Predicted Effects of Binder Mutations on a Nanobody Against a VRR-NUC Domain

Target, a VRR-NUC domain-containing protein from Sporomusa (possibly one domain of it): MDNFLRIQKQPEPSETEILRGIRQYLQIHGWFVIRHHQGLGSHKGLSDLTAIRNGVTVYIEVKKPKGYQSSAQKKFQADVEVHGARYILAKGIEDIKCLCDRVG
Starting binder, a nanobody: EVKLVESGGGLVQPGGSLRLSCAASGSISSSLFMGWYRQTPGKQRDLVADIFSSGSTAYGDSVKGRFTISRDNTKNTVYLQMNSLKPEDTAVYYCYGLWRGNKSYWGQGTQVTVSS

In silico complex, binder last:
Amino acid sequence: MDNFLRIQKQPEPSETEILRGIRQYLQIHGWFVIRHHQGLGSHKGLSDLTAIRNGVTVYIEVKKPKGYQSSAQKKFQADVEVHGARYILAKGIEDIKCLCDRVG
Amino acid sequence: EVKLVESGGGLVQPGGSLRLSCAASGSISSSLFMGWYRQTPGKQRDLVADIFSSGSTAYGDSVKGRFTISRDNTKNTVYLQMNSLKPEDTAVYYCYGLWRGNKSYWGQGTQVTVSS
């Protein structure tokens, strides 16, 4: 074991903490952000967030680094993309930076 | 609590350069991201640049290729190198940062004026 790595590590962030960071990042950059909660009547596989700016709609599913989409979430992604919306699976704030670094 | 203090603003001619600094009172290496936005009176704020904990960056379309964000973790400072300045770059430039626990902080802003 390498003793040079005795740097104190921060606990891994929860999925909720990652989501809050992503929401705040998007809001700072002018996106309107809707947080979704699964419940009776919700669309199966609905993403955690919807972000809207200048007529562009992006669905954002938040996972921890080792997390993965369910089959329902994969189906939802396919459905929204077929209908012209964008979808991002985000495991951290850096995964959404493409929404702020647009190439015209 | 982290305090962010911007400096380096001023008056510069078109085509000129400025470097802005954002000094933090706490560790920037533990931030999730830091960056710059700018505000012109009566207009919506613009993204200028972000720098993430990994060192990766993002830029607003209007400044890409002209501005460079960087950081020095030992000085707890984030920099914005602004080259090829244009009159439309005139604004108040604000530093911002997000730390874990939904803790965000903003500087007071520094004025940049690009005018002949």

Residues are numbered sequentially along each chain as shown, not by an antibody scheme. The structures were computed, and so was every verdict on whether a mutation strengthened, weakened or preserved binding; nothing here was measured.

The site on the target combined helical residues, among them Glu17, Gly21, Gln24, Tyr25, Ile28, His29, Ile93, Glu94 and Lys97, with loop residues at Ile7 to Pro13 and Asp101 to Val103. It therefore offered greasy patches, aromatic and polar groups, and charges of both signs. In the starting model, the binder's Phe33 and Phe52 packed on target Tyr25 and Ile93, its Asp50 hydrogen-bonded to target Tyr25 and His29, and its Arg100 formed a salt bridge with target Glu17. Each variant below was built on the running best, meaning the best design so far.

1. After A58N, the binder was predicted to show a gain in affinity over the running best, here the starting design. Position 58 lies in CDR2, where Ala58 had made only marginal contact with the target. Asn58 hydrogen-bonded to target Tyr25, probably because its polar side chain could do what alanine's methyl group could not. Elsewhere, binder Tyr37 gained a hydrogen bond to target His29, while binder Arg45 lost one to the backbone of target Gln27. A58N was carried forward.

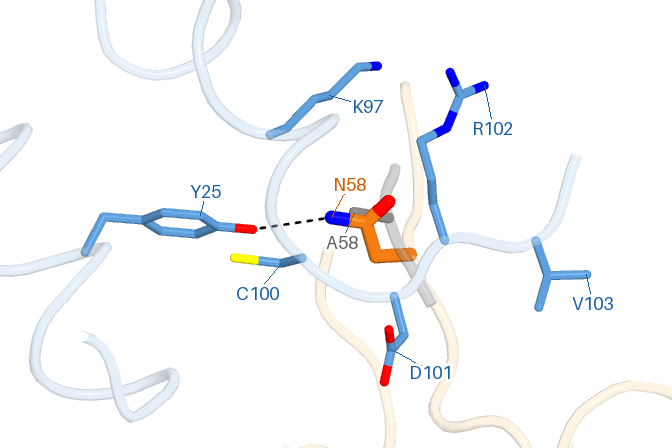
Close-up of A58N, with the old side chain in gray, the new one in orange and target residues, including Tyr25, Lys97 and Asp101, in blue. Only one of the repeated predictions is pictured each time, with dashes for its possible hydrogen bonds; the text follows the consensus of the predictions, so the two can differ.

2. Against the target, G101D made for a much worse binder by prediction, and it was dropped. Gly101 sits in CDR3, where its backbone hydrogen-bonded to target Glu17. The model gave no dependable placement for Asp101, so its contacts cannot be read. One plausible inference is that a negative charge was poorly suited to a spot beside the acidic Glu17.

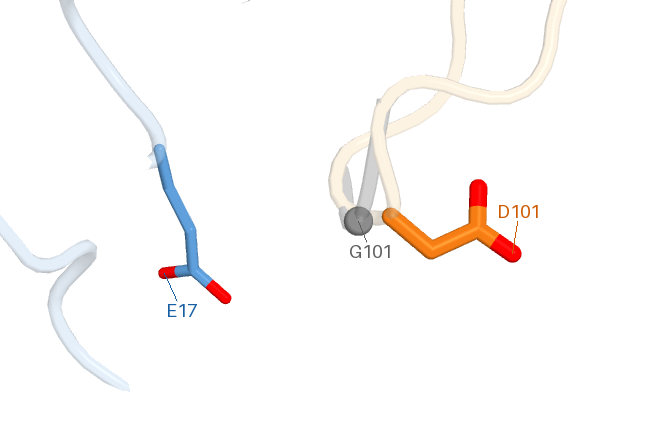
Close-up of G101D in the binder, with target Glu17.

3. It was S104A whose consequences for binding were examined next: predicted binding worsened greatly, and the running best stood. Ser104, in CDR3, had hydrogen-bonded to target Gln24. Ala104 hardly met that residue, presumably because alanine has no polar group to offer and little bulk to compensate. Binder Tyr37 also lost its contacts with target Ile28 and His29, although binder Asn102 gained a hydrogen bond to the backbone of target Gly21.

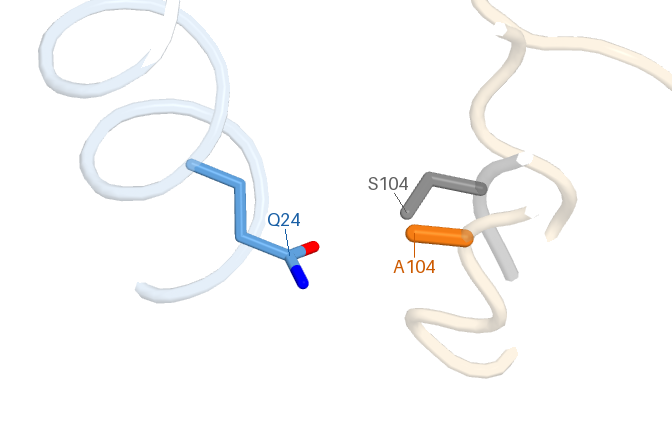
Close-up of S104A in the binder, with target Gln24.

4. Scoring of F52T against the target placed it far below the running best in predicted binding, and it was not kept. Phe52, in CDR2, packed across target Tyr25, Ile93, Glu94 and Lys97. Thr52 could not be positioned with confidence, so its own contacts are unknown. The likely cost was the broad aromatic surface of phenylalanine, which the smaller threonine cannot supply.

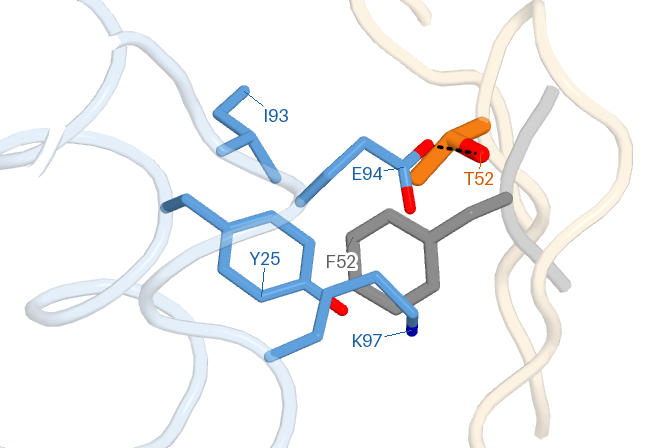
Close-up of F52T in the binder, with target Tyr25, Ile93, Glu94 and Lys97.

5. With S29F/S104L introduced into the binder, binding to the target was predicted to improve, and both mutations were carried forward. Ser29, in CDR1, had made no lasting contact; Phe29 packed on target Gln10. In CDR3, Leu104 gave up serine's hydrogen bond to target Gln24 but packed on target Ile28, a sensible match of two greasy side chains. The binder also shifted on the target, and Tyr37 lost its contacts with Ile28 and His29. Because the mutations came together, the gain cannot be assigned to either.

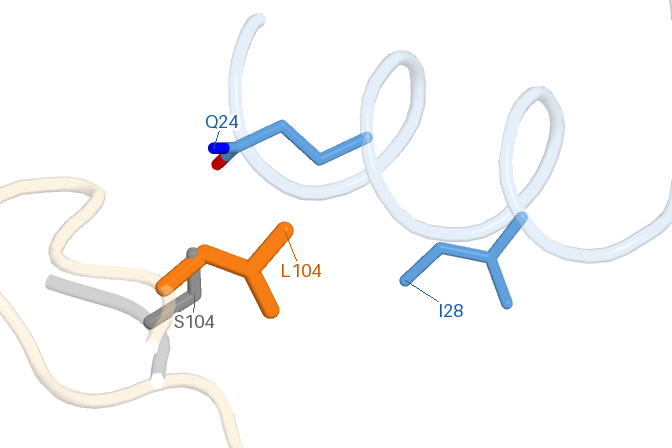
Close-up of S104L in the binder, with target Gln24 and Ile28.

6. Here G101D, tried again on the new background, was predicted to lower binding severely, and it was rejected. Gly101 still hydrogen-bonded through its backbone to target Glu17, whereas Asp101 held no lasting contact. The neighboring binder residue Arg100 also lost its packing on Glu17. As before, an added negative charge near this acidic residue is a reasonable suspect.

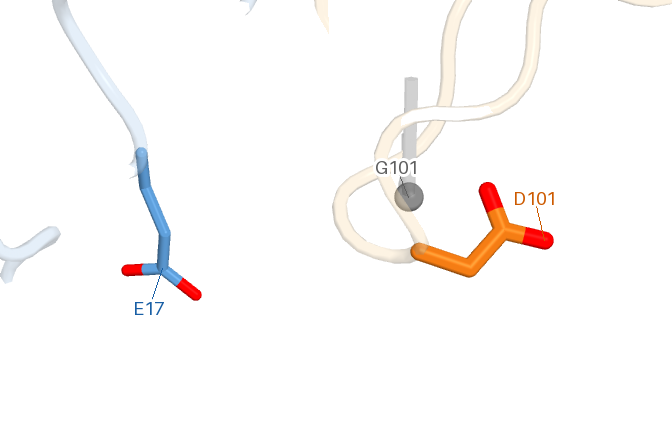
Close-up of G101D in the binder on the updated background, with target Glu17.

7. After L32K, the binder was predicted to show a large loss in affinity relative to the running best, which was left unchanged. Leu32, in CDR1, had no stable target contact in this model, and the placement of Lys32 was too uncertain to interpret. The contacts therefore do not explain the result.

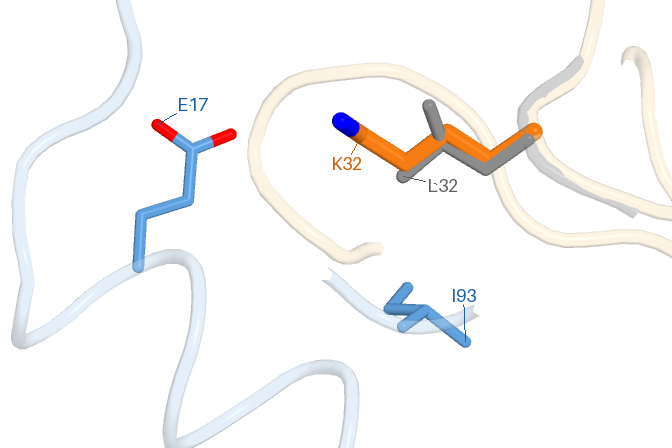
Close-up of L32K, with the variant laid onto the earlier design's pose and target Glu17 and Ile93 shown.

8. Against the target, L98Y made for a better binder by prediction, and it was carried forward. Leu98, in CDR3, had only grazed target Gly21, Gln24 and Ile93. Tyr98 packed firmly on Gly21 and Gln24, probably helped by its larger aromatic ring. The binder's Leu104 also came to pack on Gln24. These gains accompanied the loss of two hydrogen bonds to target Glu17, one from the backbone of binder Gly101 and one from binder Asn102 to the Glu17 backbone.

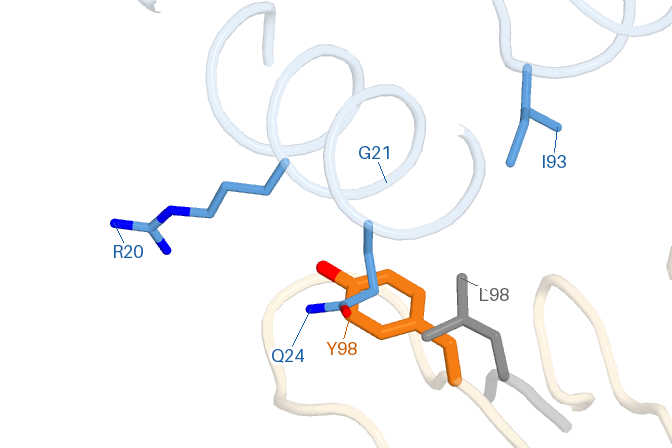
Close-up of L98Y in the binder, with target Arg20, Gly21, Gln24 and Ile93.

9. It was L32K whose consequences for binding were reexamined on this background: predicted binding again worsened greatly, and the mutation was discarded. Leu32 now packed on target Ile93. Lys32 instead formed a salt bridge with target Glu94, a natural pairing of opposite charges, yet the binder shifted. Its Phe29 lost packing on target Gln8, and its Phe33 lost packing on target Ile28. The new salt bridge evidently did not make up for the other changes in the model.

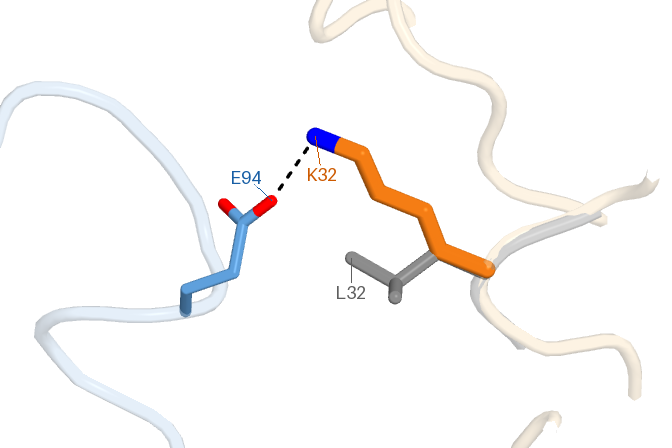
Close-up of L32K, with the old binder laid onto the new pose and target Glu94 shown.

10. Scoring of D50N against the target placed it far below the running best in predicted binding, so Asp50 was retained. This CDR2 residue hydrogen-bonded to target Tyr25 and His29 and packed on Tyr25. Asn50 had no reliable placement. Asparagine is nearly the same size as aspartate but uncharged, which suggests that the negative charge mattered here.

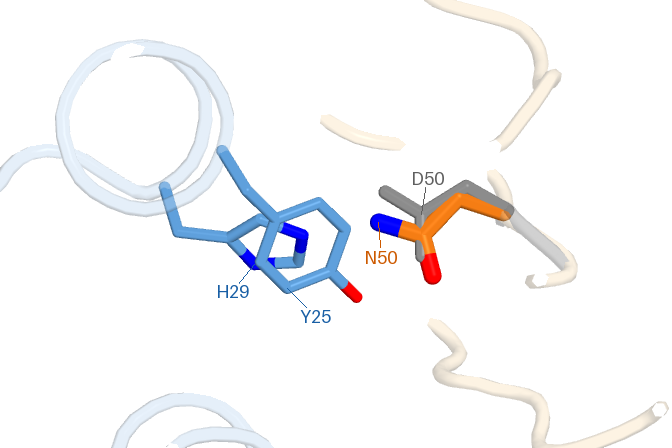
Close-up of D50N, with the variant laid onto the earlier design's pose and target Tyr25 and His29 shown.

11. With R100Y/G101D introduced into the binder, binding to the target was predicted to weaken, and neither mutation was kept. In CDR3, Tyr100 preserved arginine's packing on target Gln10, Pro13 and Glu17 but lost both the salt bridge with Glu17 and the hydrogen bond to the backbone of Pro11. Asp101, like Gly101 in this background, made no lasting contact. Losing a positive charge opposite Glu17 probably hurt, but the pair does not separate the two effects.

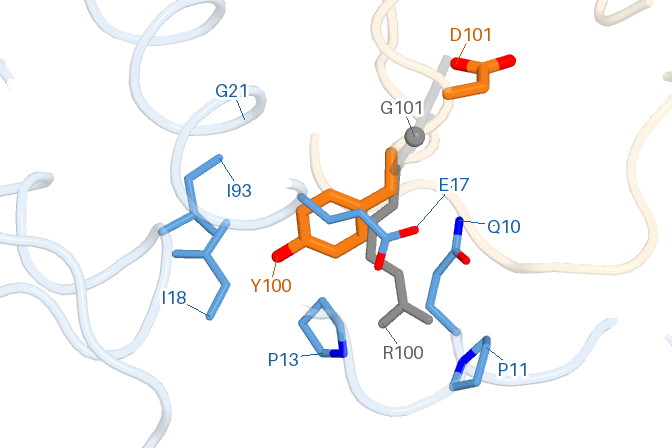
Close-up of R100Y/G101D in the binder, with target residues including Gln10, Pro11, Pro13 and Glu17.

12. Here N58D/Y98W was predicted to lower binding severely, and the running best remained in place. In CDR2, Asn58 had packed on target His29 and Cys100; Asp58 packed on Lys97 but brought its negative charge close to target Asp101. In CDR3, Trp98 kept tyrosine's packing on Gly21 and Gln24 and added Arg20. Repulsion between the two aspartates is a plausible cause, though the pairing leaves the share of each mutation unresolved.

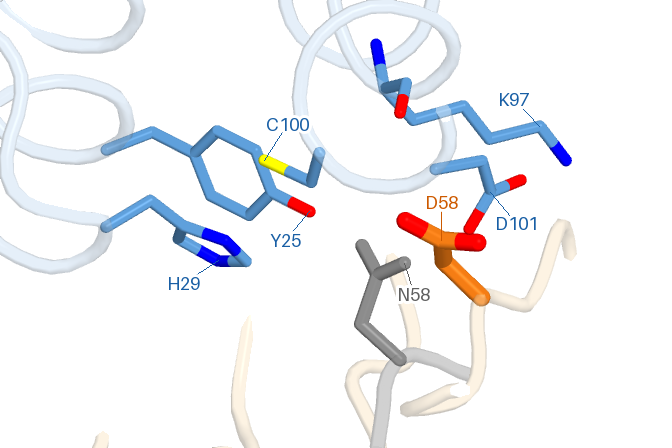
Close-up of N58D in the binder, with target Tyr25, His29, Lys97, Cys100 and Asp101.

13. After I28F, the binder was predicted to show near parity in affinity with the running best, and the mutation was not adopted. Ile28, in CDR1, packed on target Gln8 and shared a backbone-to-backbone hydrogen bond with it. Phe28 kept both contacts, which fits the small effect: one greasy side chain had replaced another.

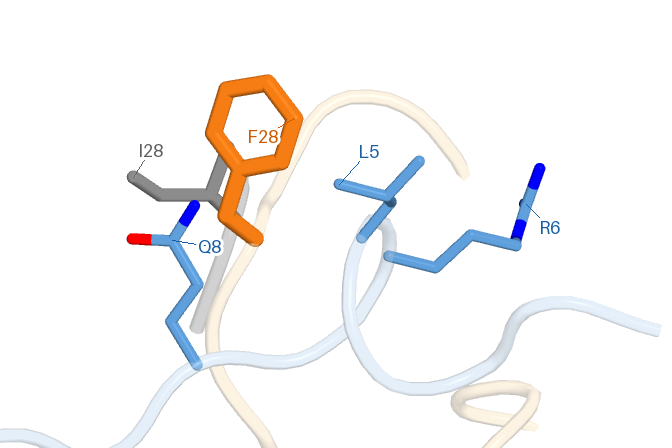
Close-up of I28F in the binder, with target Leu5, Arg6 and Gln8.

14. Against the target, G101Y made for a worse binder by prediction, and Gly101 was kept. The glycine had no lasting contact in this model, and Tyr101 only skimmed target Glu17. Elsewhere, binder Ser56 lost its hydrogen bond to target Glu94, and binder Leu104 lost its packing on Gln24. Tyrosine carries no negative charge, so its bulk may have been the problem here.

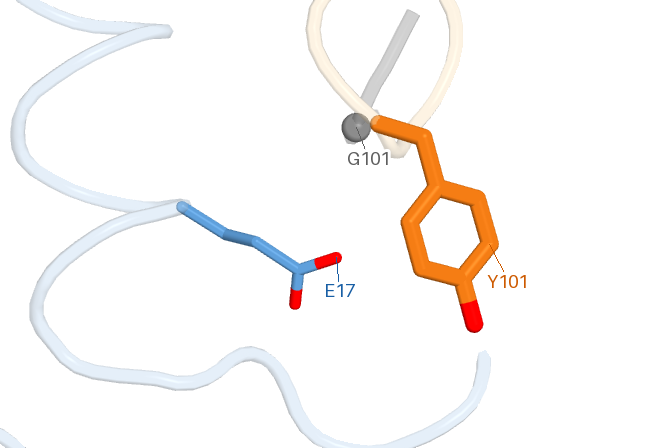
Close-up of G101Y in the binder, with target Glu17.

15. It was L32W whose consequences for binding were considered next: predicted binding held about steady, and the running best was unchanged. Leu32 packed on target Ile93. Trp32 kept that contact and spread onto target Pro13, Glu17, Ile18 and Gly21. The larger aromatic surface was accommodated, but the contacts do not show why it brought no clear benefit.

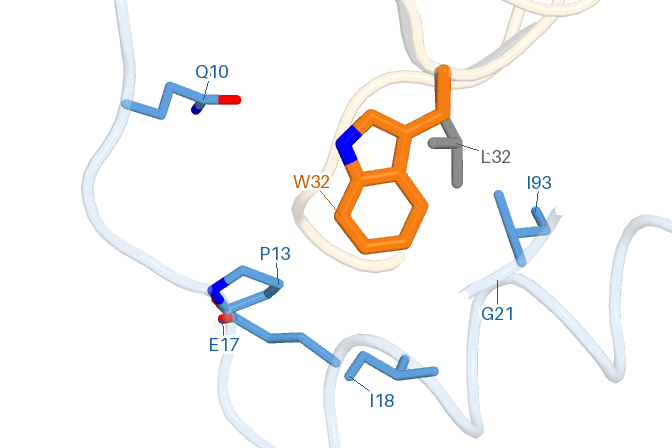
Close-up of L32W in the binder, with target Gln10, Pro13, Glu17, Ile18, Gly21 and Ile93.

16. Scoring of S56K against the target placed it about level with the running best in predicted binding, and it was not carried forward. Ser56, in CDR2, hydrogen-bonded to target Glu94 and packed on target Lys97. Lys56 exchanged the hydrogen bond for a salt bridge with Glu94 and still packed on Lys97. Its attraction to the glutamate may have been offset by the nearby like charge of Lys97.

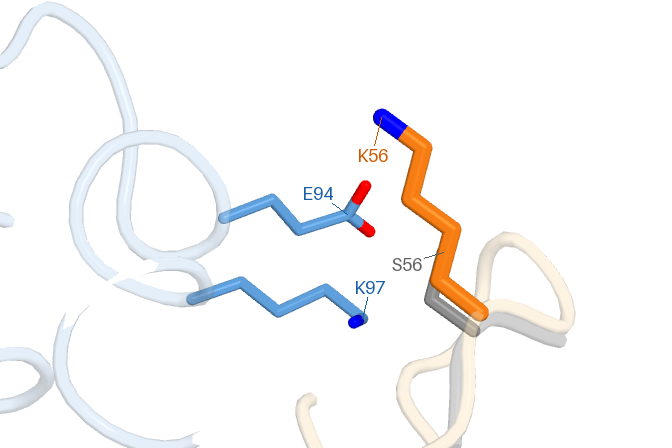
Close-up of S56K in the binder, with target Glu94 and Lys97.

17. With S30L introduced into the binder, binding to the target was predicted to stay about the same, and Ser30 was retained. This CDR1 serine had scarcely met target Ile7 and Gln10. Leu30 packed on Ile7 and Lys9 and gained a backbone-to-backbone hydrogen bond with Gln8. Meanwhile, binder Phe29 lost its packing on Gln8 and binder Leu32 its packing on Ile93, so gains and losses may have roughly balanced.

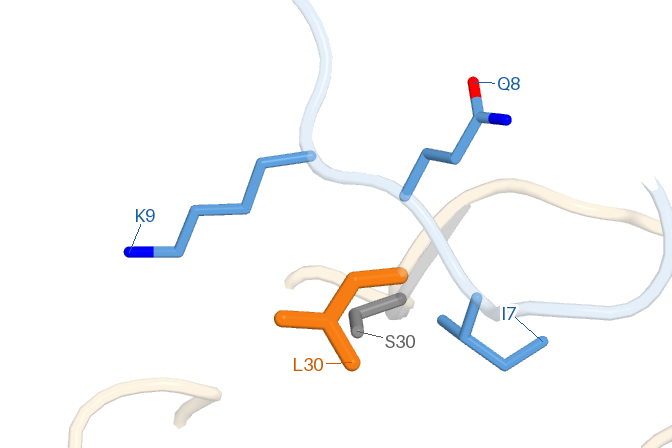
Close-up of S30L in the binder, with target Ile7, Gln8 and Lys9.

The overall best was the design reached with L98Y, which carries S29F, A58N, L98Y and S104L and was predicted to bind far better than the starting design.

Final binder: EVKLVESGGGLVQPGGSLRLSCAASGSIFSSLFMGWYRQTPGKQRDLVADIFSSGSTNYGDSVKGRFTISRDNTKNTVYLQMNSLKPEDTAVYYCYGYWRGNKLYWGQGTQVTVSS

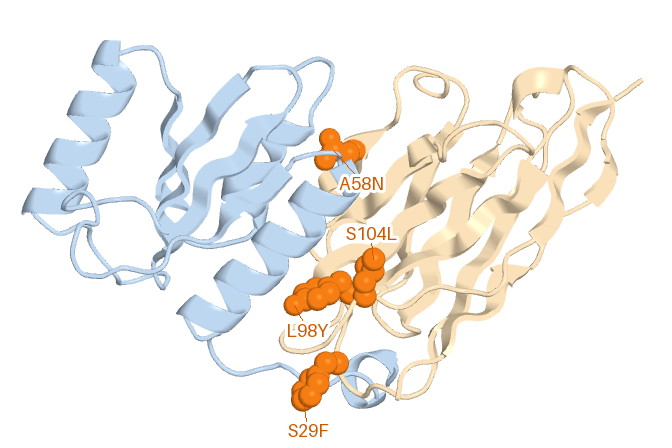
The whole final complex, with the target in pale blue, the binder in pale orange and the side chains that differ from the start shown as orange spheres.

The predictions favor a binder that meets the target's Tyr25, Ile93 and Lys97 region with a broad aromatic side chain at position 52 and keeps a negative charge at position 50, facing Tyr25 and His29. Position 32 suits a greasy or aromatic residue: leucine and tryptophan scored alike, while lysine fared badly on two backgrounds, even when it paired with Glu94. Position 98 favors tyrosine over leucine against Gly21 and Gln24; tryptophan was tested only alongside N58D and remains unjudged.

At position 58, asparagine improved on alanine, whereas aspartate is best avoided near Asp101, with the caution that it was tried only in a pair. Position 104 needs more than alanine: serine can reach Gln24 and leucine can pack on Ile28, although leucine's benefit was never separated from that of Phe29. Glycine should stay at position 101, since aspartate and tyrosine both lowered predicted binding. Arginine at position 100 is a sensible partner for Glu17, though its replacement was tested only together with G101D. Positions 28, 30 and 56 tolerated the changes tried, which suggests that extra contacts there add little by themselves.